# A two-helix minibinder against a cyanobacterial CYTH domain

The site on this CYTH domain-containing protein from Cyanobacteriota mixes two kinds of chemistry. Its strands expose leucine, isoleucine and tryptophan side chains, while the surrounding loops and a short helix bring in acids and hydroxyl groups. A binder has to cover the greasy surface without stranding the polar groups beside it. All structures and outcomes here are computed predictions, not laboratory measurements.

Target sequence: MLITHELRWFHPGTIPEDIQIWFQQHCLNDQSQLPEDREDMYLYVPDSDFLGIKLRQGRLEIKWRKAELGVIDLGERVAGKAEKWGKWSCSDTTGESFLPTTVVGISSWVSIRKVRSLQNYQILSDFSVKPVAADESINNGCSVEITQLLVQDHAWWSLALEANGEDEQLAANLQATANWVFRTYQGAKLLAANSYAYPHWLGLVCSD

Starting binder, 70 residues: MSKREKKKNLVVELVEEMEEFLIRSRYKKLIRDLKESKSKKEKKRLRKDYLDYAKEKKEEFEEIKNLVLG

Modelled complex:
Amino acid sequence: MLITHELRWFHPGTIPEDIQIWFQQHCLNDQSQLPEDREDMYLYVPDSDFLGIKLRQGRLEIKWRKAELGVIDLGERVAGKAEKWGKWSCSDTTGESFLPTTVVGISSWVSIRKVRSLQNYQILSDFSVKPVAADESINNGCSVEITQLLVQDHAWWSLALEANGEDEQLAANLQATANWVFRTYQGAKLLAANSYAYPHWLGLVCSD
Amino acid sequence: MSKREKKKNLVVELVEEMEEFLIRSRYKKLIRDLKESKSKKEKKRLRKDYLDYAKEKKEEFEEIKNLVLG
Repeated sequence: MLITHELRWFHPGTIPEDIQIWFQQHCLNDQSQLPEDREDMYLYVPDSDFLGIKLRQGRLEIKWRKAELGVIDLGERVAGKAEKWGKWSCSDTTGESFLPTTVVGISSWVSIRKVRSLQNYQILSDFSVKPVAADESINNGCSVEITQLLVQDHAWWSLALEANGEDEQLAANLQATANWVFRTYQGAKLLAANSYAYPHWLGLVCSD
Repeated sequence: MSKREKKKNLVVELVEEMEEFLIRSRYKKLIRDLKESKSKKEKKRLRKDYLDYAKEKKEEFEEIKNLVLG
């Protein structure tokens, strides 16, 4: 199981041009990096915003919120709700993948198209933040991503940080990266009211 | 029962299938690692690590199922 500390915001519409430029110039280390385009299928579970169930390329992934960590203030323009999440996927250590038979009986998947730019950071022993290659595996770090979303023909965008590492380091890794990333941020305010994870966001965009 | 309750039961079934898969997958790894190990101490550690993993997964997935069902 992978454990993360996360900050994430959602807003309707396309990514504002000034925020795109900011991410490109201040977050991405490699200016030639192309965004990744993928489709995820989510299962919306009513009254269960602590549970994310998705299919990606036929592989089932499950995330659950282990804790709400409170609001982090990151300057005049940014405040977010930090959350602790656990993740499992139906891939084993032998390379075998498994699609549970129950998936076949579920007919109400929500398609989300994601165009994502991502930068990984390594957190050094002095808590300085060093960008690393997107395909580099790191054991004590944090990612930042900006994502254009398309759901039911409506555009949304999200900005997120996901810290990884030893349990004791997760809060410090998230805080150090968020401080560094938002030091140069001059875009529209990122409010705690718009800060939540995909399961909560699905409840807002999906009507019952 | 209600459509909402039926969906939650399907989610519980899904979580249970995933738990079983993860535990079986780790067991296959244990068997492979035991065949490659030459040390009695290493074999004992490998078996303990598997048992701890299986206990942890059962506890974690039980927590999720309880939260889903309310």

Two binder helices meet the site. Each variant is made from the working design, meaning the best so far, and is compared with it. Swaps always refer to the binder.

## L14F

Binder L14, in helix 1, sits among target I53, L60, P100 and T102. Changing it to phenylalanine gives a predicted loss. The variant has no reliable placement on the target, perhaps because the rigid ring is too bulky for the space leucine fills.

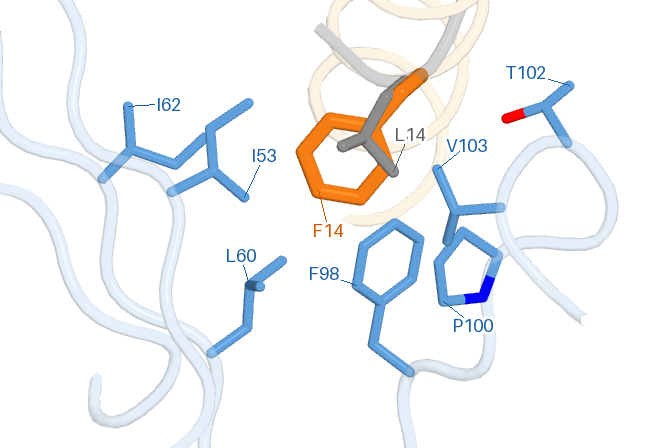
L14F near target I53, L60, P100 and T102, with the old side chain gray, the new one orange and target residues blue. Here and below, any dashes link polar atoms that lie close in one sampled model; a bond that most other predictions lack is treated as absent in the text.

## L14S+M18L

Serine replaces the same leucine, and leucine replaces binder M18, which reaches target L60, I62, W88, S89 and C90 from the next helical turn. The pair is a predicted loss, with no dependable binding mode. Serine gives up nonpolar surface and leucine lacks methionine's reach, so either could be responsible.

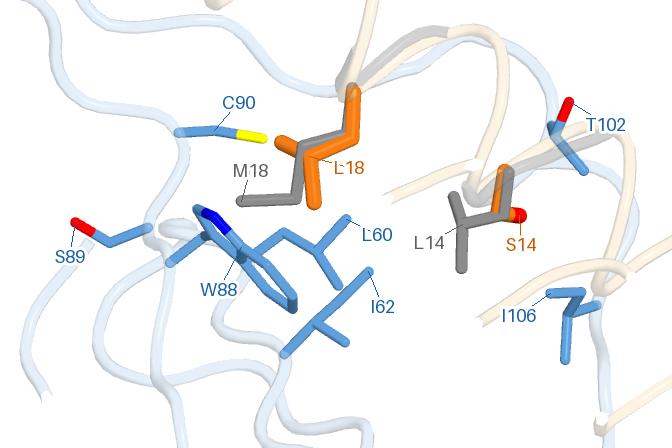
L14S+M18L laid onto the earlier pose, near target L60, I62, W88 and T102.

## K29F+E60K

Binder K29 rests against target T93, and binder E60, in helix 2, lies against target W88. Swapping both brings a predicted loss and leaves the docking uncertain. The new lysine may be repelled by nearby target K66, although the phenylalanine could also be at fault.

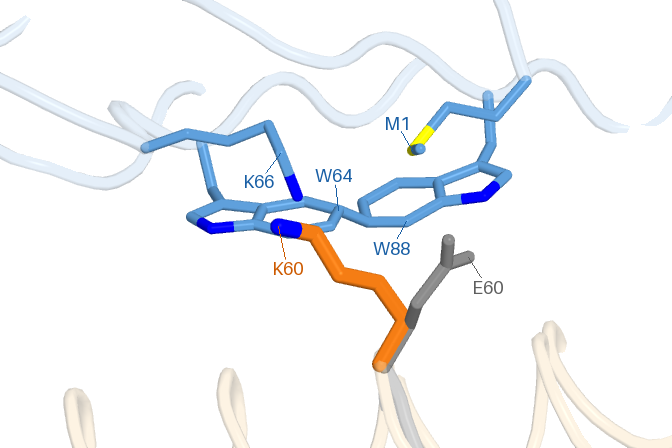
E60K laid onto the earlier pose, with target M1, W64, K66 and W88.

## M18L+E60R

Binder M18 and E60 both touch target W88, one from each helix. With leucine and arginine in their places, the prediction is again a loss, and the complex is poorly defined. Each swap echoes an earlier one, branching at 18 and positive charge at 60, but neither is tested alone.

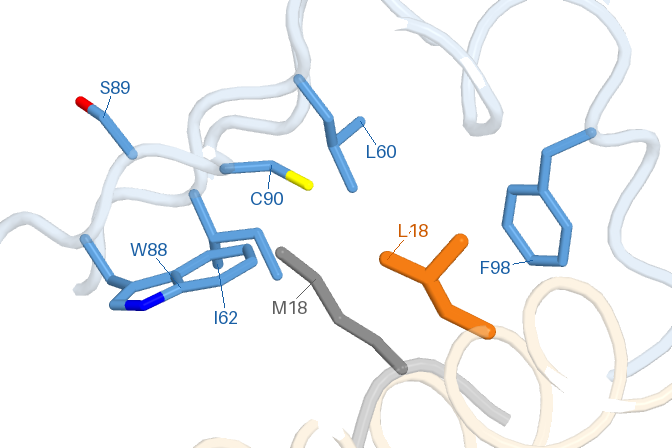
M18L beside target L60, I62, W88, C90 and F98.

## E17M+E60L

Binder E17 packs against target P100 and T102 and hydrogen bonds to the backbone and side chains of target T101 and T102. Here it becomes methionine, while binder E60, beside target W88, becomes leucine. The prediction is essentially unchanged, and the working design stays.

The binder shifts. Its M17 finds no lasting partner, its L60 meets target W64 as well as W88, and its K7 takes over from R4 in pairing with target D47. New nonpolar packing may offset the missing hydrogen bonds.

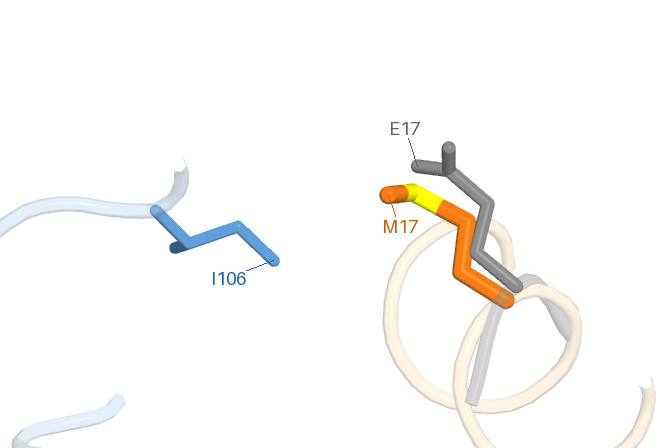
E17M near target I106, with the old binder laid onto the new pose.

## F21Q

The ring of binder F21 lies against target C90, D92 and F98. Glutamine here produces a predicted loss. No convincing pose remains, which suggests that a flexible amide cannot replace the broad nonpolar face next to target F98.

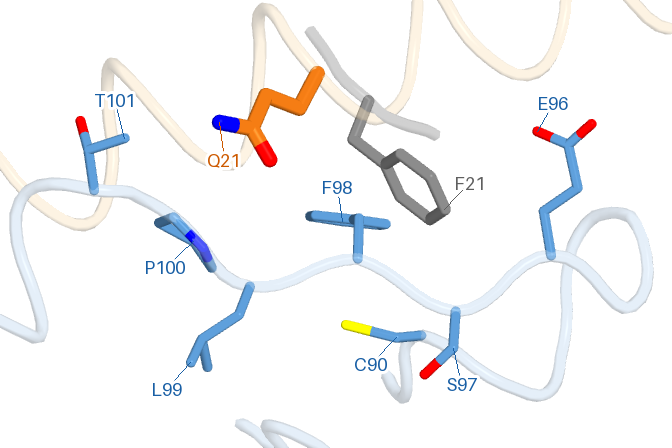
F21Q with target C90, E96, F98 and P100.

## K29R

Arginine replaces binder K29, whose partner is target T93. Neither a gain nor a loss is predicted, so lysine stays. The arginine only grazes the threonine, and this peripheral contact probably matters little.

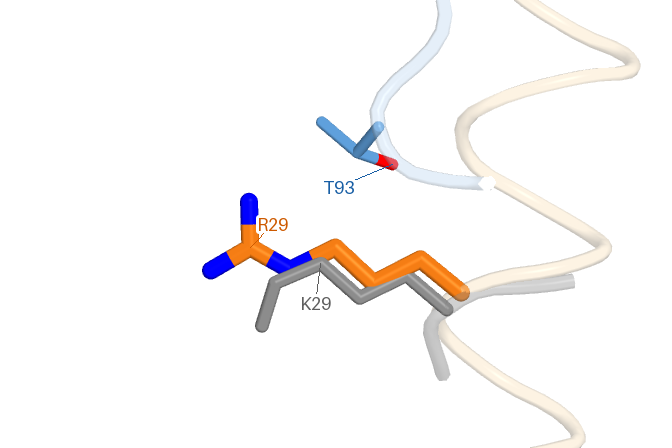
K29R beside target T93.

## L22F+R32M

Both binder residues make only glancing contact, L22 with target S89 and S91, and R32 with target T93 and T94. Together the swaps amount to a predicted loss, and the binder's position becomes uncertain. Such faint contacts do not explain the result, though a ring at 22 might crowd the target strand.

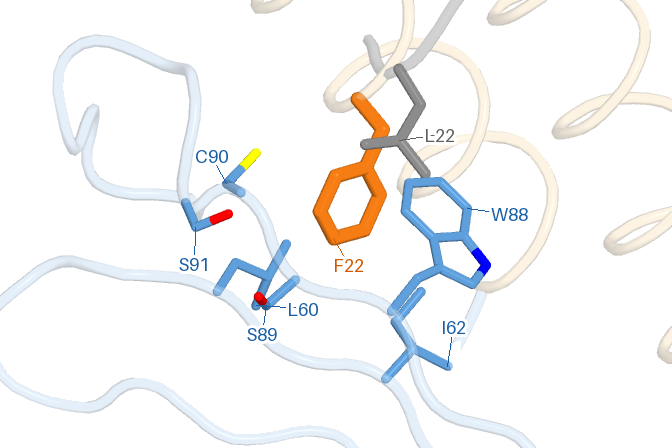
L22F near target W88, S89, C90 and S91.

## S25H+E60D

Binder S25 hydrogen bonds to target D92, and binder E60 leans on target W88. Histidine and aspartate deliver a predicted gain, and both enter the working design.

Binder H25 now hydrogen bonds to target T94. Binder D60 packs against target M1, W64 and W88 and hydrogen bonds to W88, so the shorter acid may fit more closely between the tryptophans. Along helix 1, binder E13, L14 and M18 pick up target T102, L43 and I53 respectively, while binder R4 lets go of target P46 and D47, and binder V11 of target I53. The credit cannot be divided between the swaps.

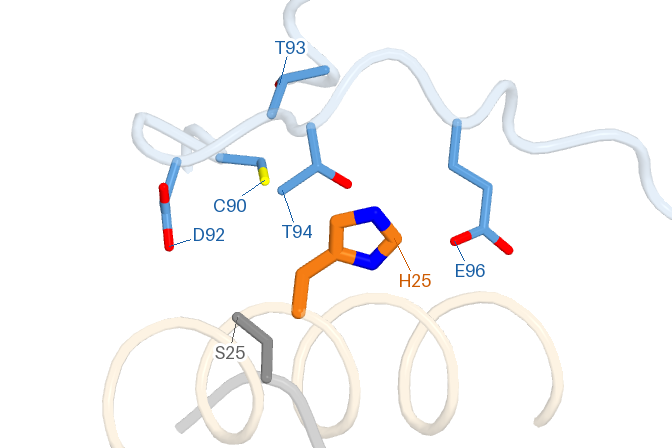
S25H with target D92, T93, T94 and E96.

## L14F+K28Y

In the new working design, binder L14 contacts target L43, I53, F98 and P100, and binder K28 forms a salt bridge with target E96. Putting aromatic rings at both positions leads to a predicted loss, without a trustworthy pose. L14F was already unfavorable alone, and tyrosine also removes the charge pair.

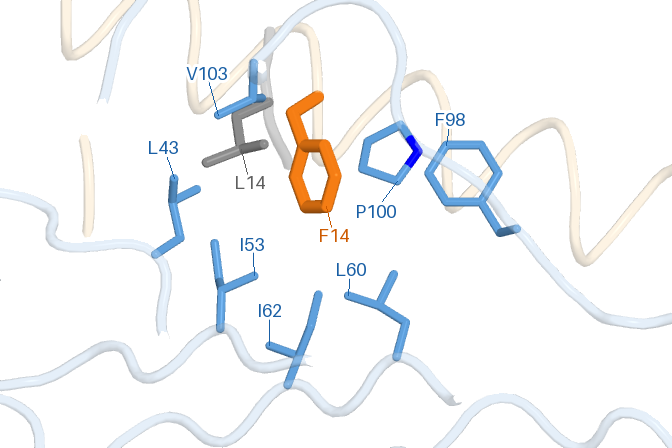
L14F among target L43, I53, F98 and P100.

## E13D

This swap shortens binder E13, which touches target T102. The prediction holds level, and glutamate is kept. Aspartate makes the same contact, so the exact length of the acid seems unimportant here.

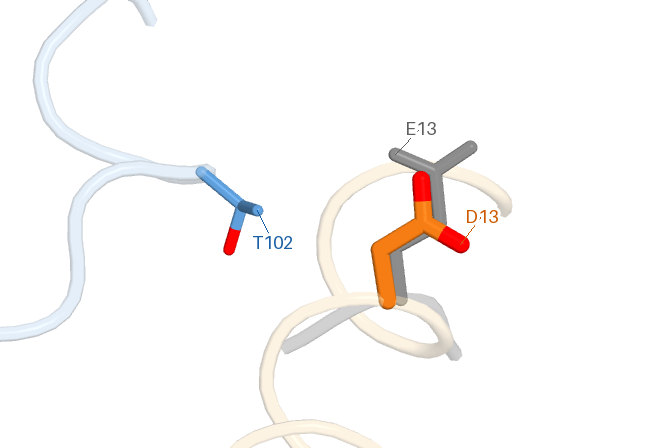
E13D next to target T102.

## E63R

Binder E63, in helix 2, forms a salt bridge with target K66. Reversing its charge results in a predicted loss. The binder no longer docks convincingly, most likely because an attraction to the lysine has become a repulsion.

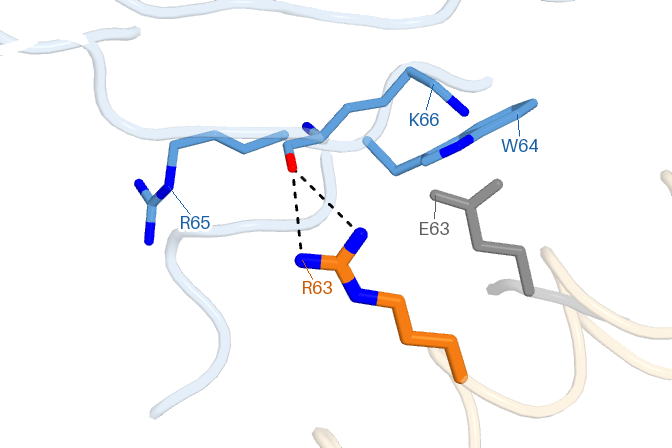
E63R facing target W64, R65 and K66.

## E17D+F61D

Aspartate replaces both binder E17, which touches target P100 and hydrogen bonds to T101 and T102, and binder F61, which packs against target I62 and W88. The predicted loss is large, and no credible pose emerges. The shorter acid at 17 may fall short of the threonines, while the one at 61 puts a charge against nonpolar surface. Their separate costs are unknown.

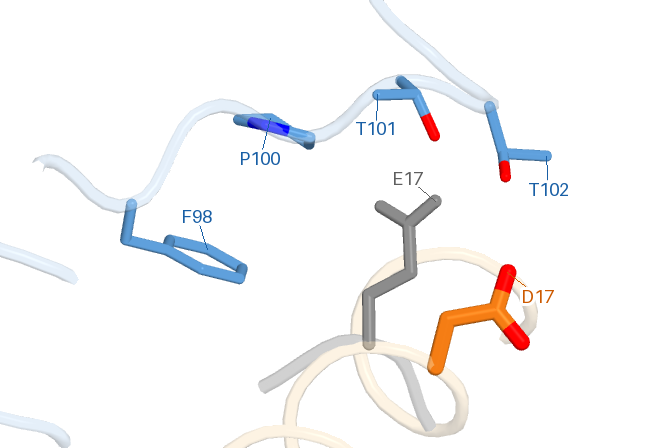
E17D laid onto the earlier pose, with target F98, P100, T101 and T102.

## K28R

Arginine takes the place of binder K28, the salt bridge partner of target E96. This is a predicted gain, and R28 joins the working design. The bridge persists, and binder E17 trades packing on target P100 for T102. Arginine's longer reach and forked tip may engage the carboxylate better, although the contacts alone do not show why it helps.

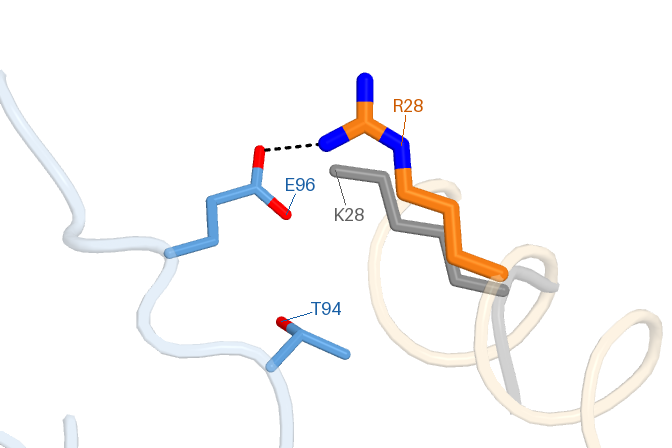
K28R with target T94 and E96.

## V15W

Binder V15 only brushes target L51. Enlarging it to tryptophan gives a predicted loss. The indole does reach target L51, I62, W64 and W88, but the binder shifts. Binder L10, L14 and E17 lose their packing on target I106, L43 and T102 respectively, though E17 regains P100. The ring apparently makes room for itself at the expense of the rest of helix 1.

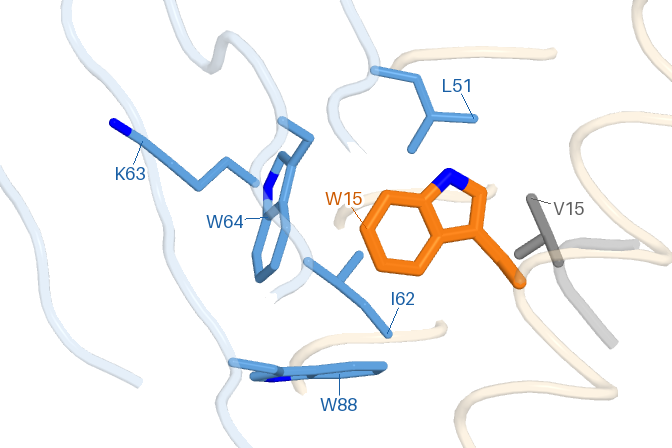
V15W among target L51, I62, W64 and W88.

## E17N+D60E

Binder E17 now packs against target F98, T101 and T102 and hydrogen bonds to T101, while binder D60 holds target M1, W64 and W88. Asparagine at 17 with a return to glutamate at 60 causes a large predicted loss, leaving the binding mode unresolved. Shortened polar residues at 17 have now appeared in both large losses, but always with a second swap. Methionine was tolerated there alongside E60L, so the glutamate is not indispensable in every setting.

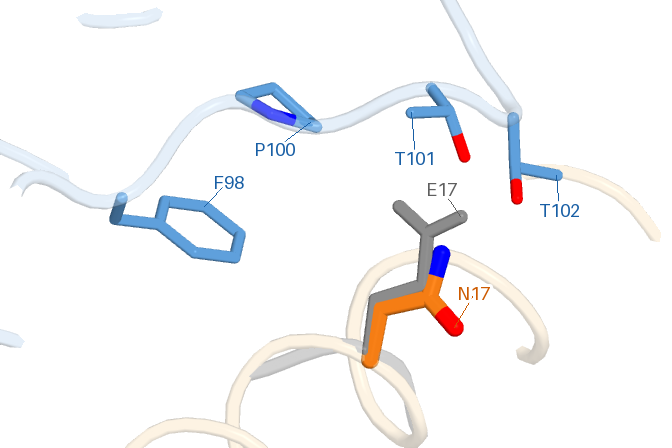
E17N laid onto the earlier pose, near target F98, P100, T101 and T102.

## L10E

Binder L10 lies against target I106. With glutamate there, a loss is predicted. The new side chain leaves the isoleucine and just skims target T102, probably because a carboxylate is a poor partner for that nonpolar patch. Other contacts rearrange, including a new hydrogen bond from binder H25 to target E96, without making up the difference.

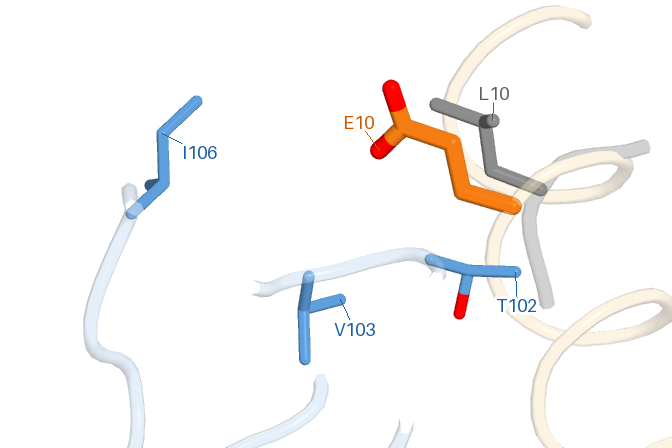
L10E near target T102, V103 and I106.

## V15I+V68I

Two binder valines each grow by one carbon: V15, at the fringe of target L51, and V68, against target F50. The result is a large predicted gain, and both swaps are carried forward.

Binder I15 packs against target L51, I62 and W88, and binder I68 moves onto L51. Binder R4 recovers its salt bridge with target D47, and binder K7 gains a hydrogen bond to target S108, while binder L14, M18 and F21 give up target L43, I53 and L60 respectively. Isoleucine plausibly fills space that valine leaves open and tryptophan overfills, but neither swap is isolated.

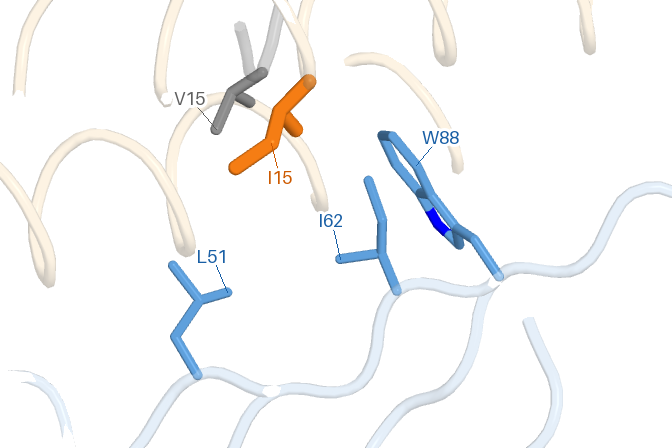
V15I with target L51, I62 and W88.

## The resulting design

The best design combines V15I, S25H, K28R, E60D and V68I. It shows a large predicted gain over the start, and its interface is modelled with confidence.

Final sequence: MSKREKKKNLVVELIEEMEEFLIRHRYRKLIRDLKESKSKKEKKRLRKDYLDYAKEKKEDFEEIKNLILG

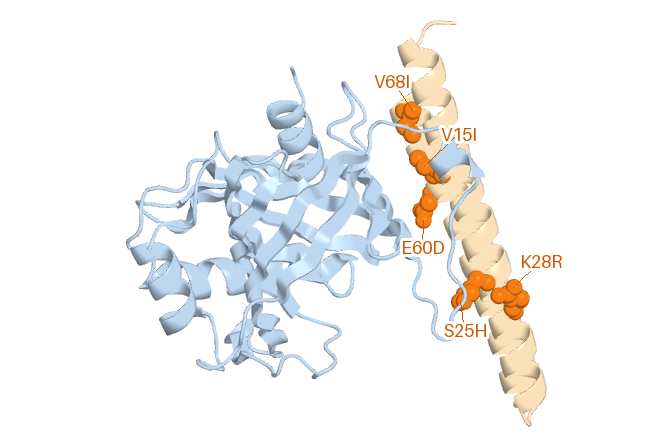
The final complex, with the target pale blue, the binder pale orange and side chains that differ from the start as orange spheres.

## What this target wants

The predictions favor a nonpolar face of carefully sized side chains on helix 1. Binder L10 covers target I106, binder L14 meets target I53 and P100, and binder F21 lies against target C90 and F98. Binder I15 and M18 share target I62 and W88, while binder I68 joins I15 at target L51 from helix 2. Modest growth at 15 and 68 is favored as a pair.

Around this core, the predictions favor matched polar groups: arginine at binder 28 for target E96, glutamate at 63 for target K66 and W64, and aspartate at 60 for target W88. Glutamate at 17, bonded to target T101, is the best-supported choice there. Binder H25 arrives together with D60 and has no steady contact in the final model, so its own value is uncertain. Binder positions 13 and 29 tolerate conservative swaps.

The clearest things to avoid in these models are large rings at binder 14 and 15, a charge at 10, a polar replacement for F21 and a positive charge at 63. Leucine at 18, basic residues at 60, aspartate at 61 and short polar residues at 17 also look unfavorable, but that evidence comes only from paired swaps.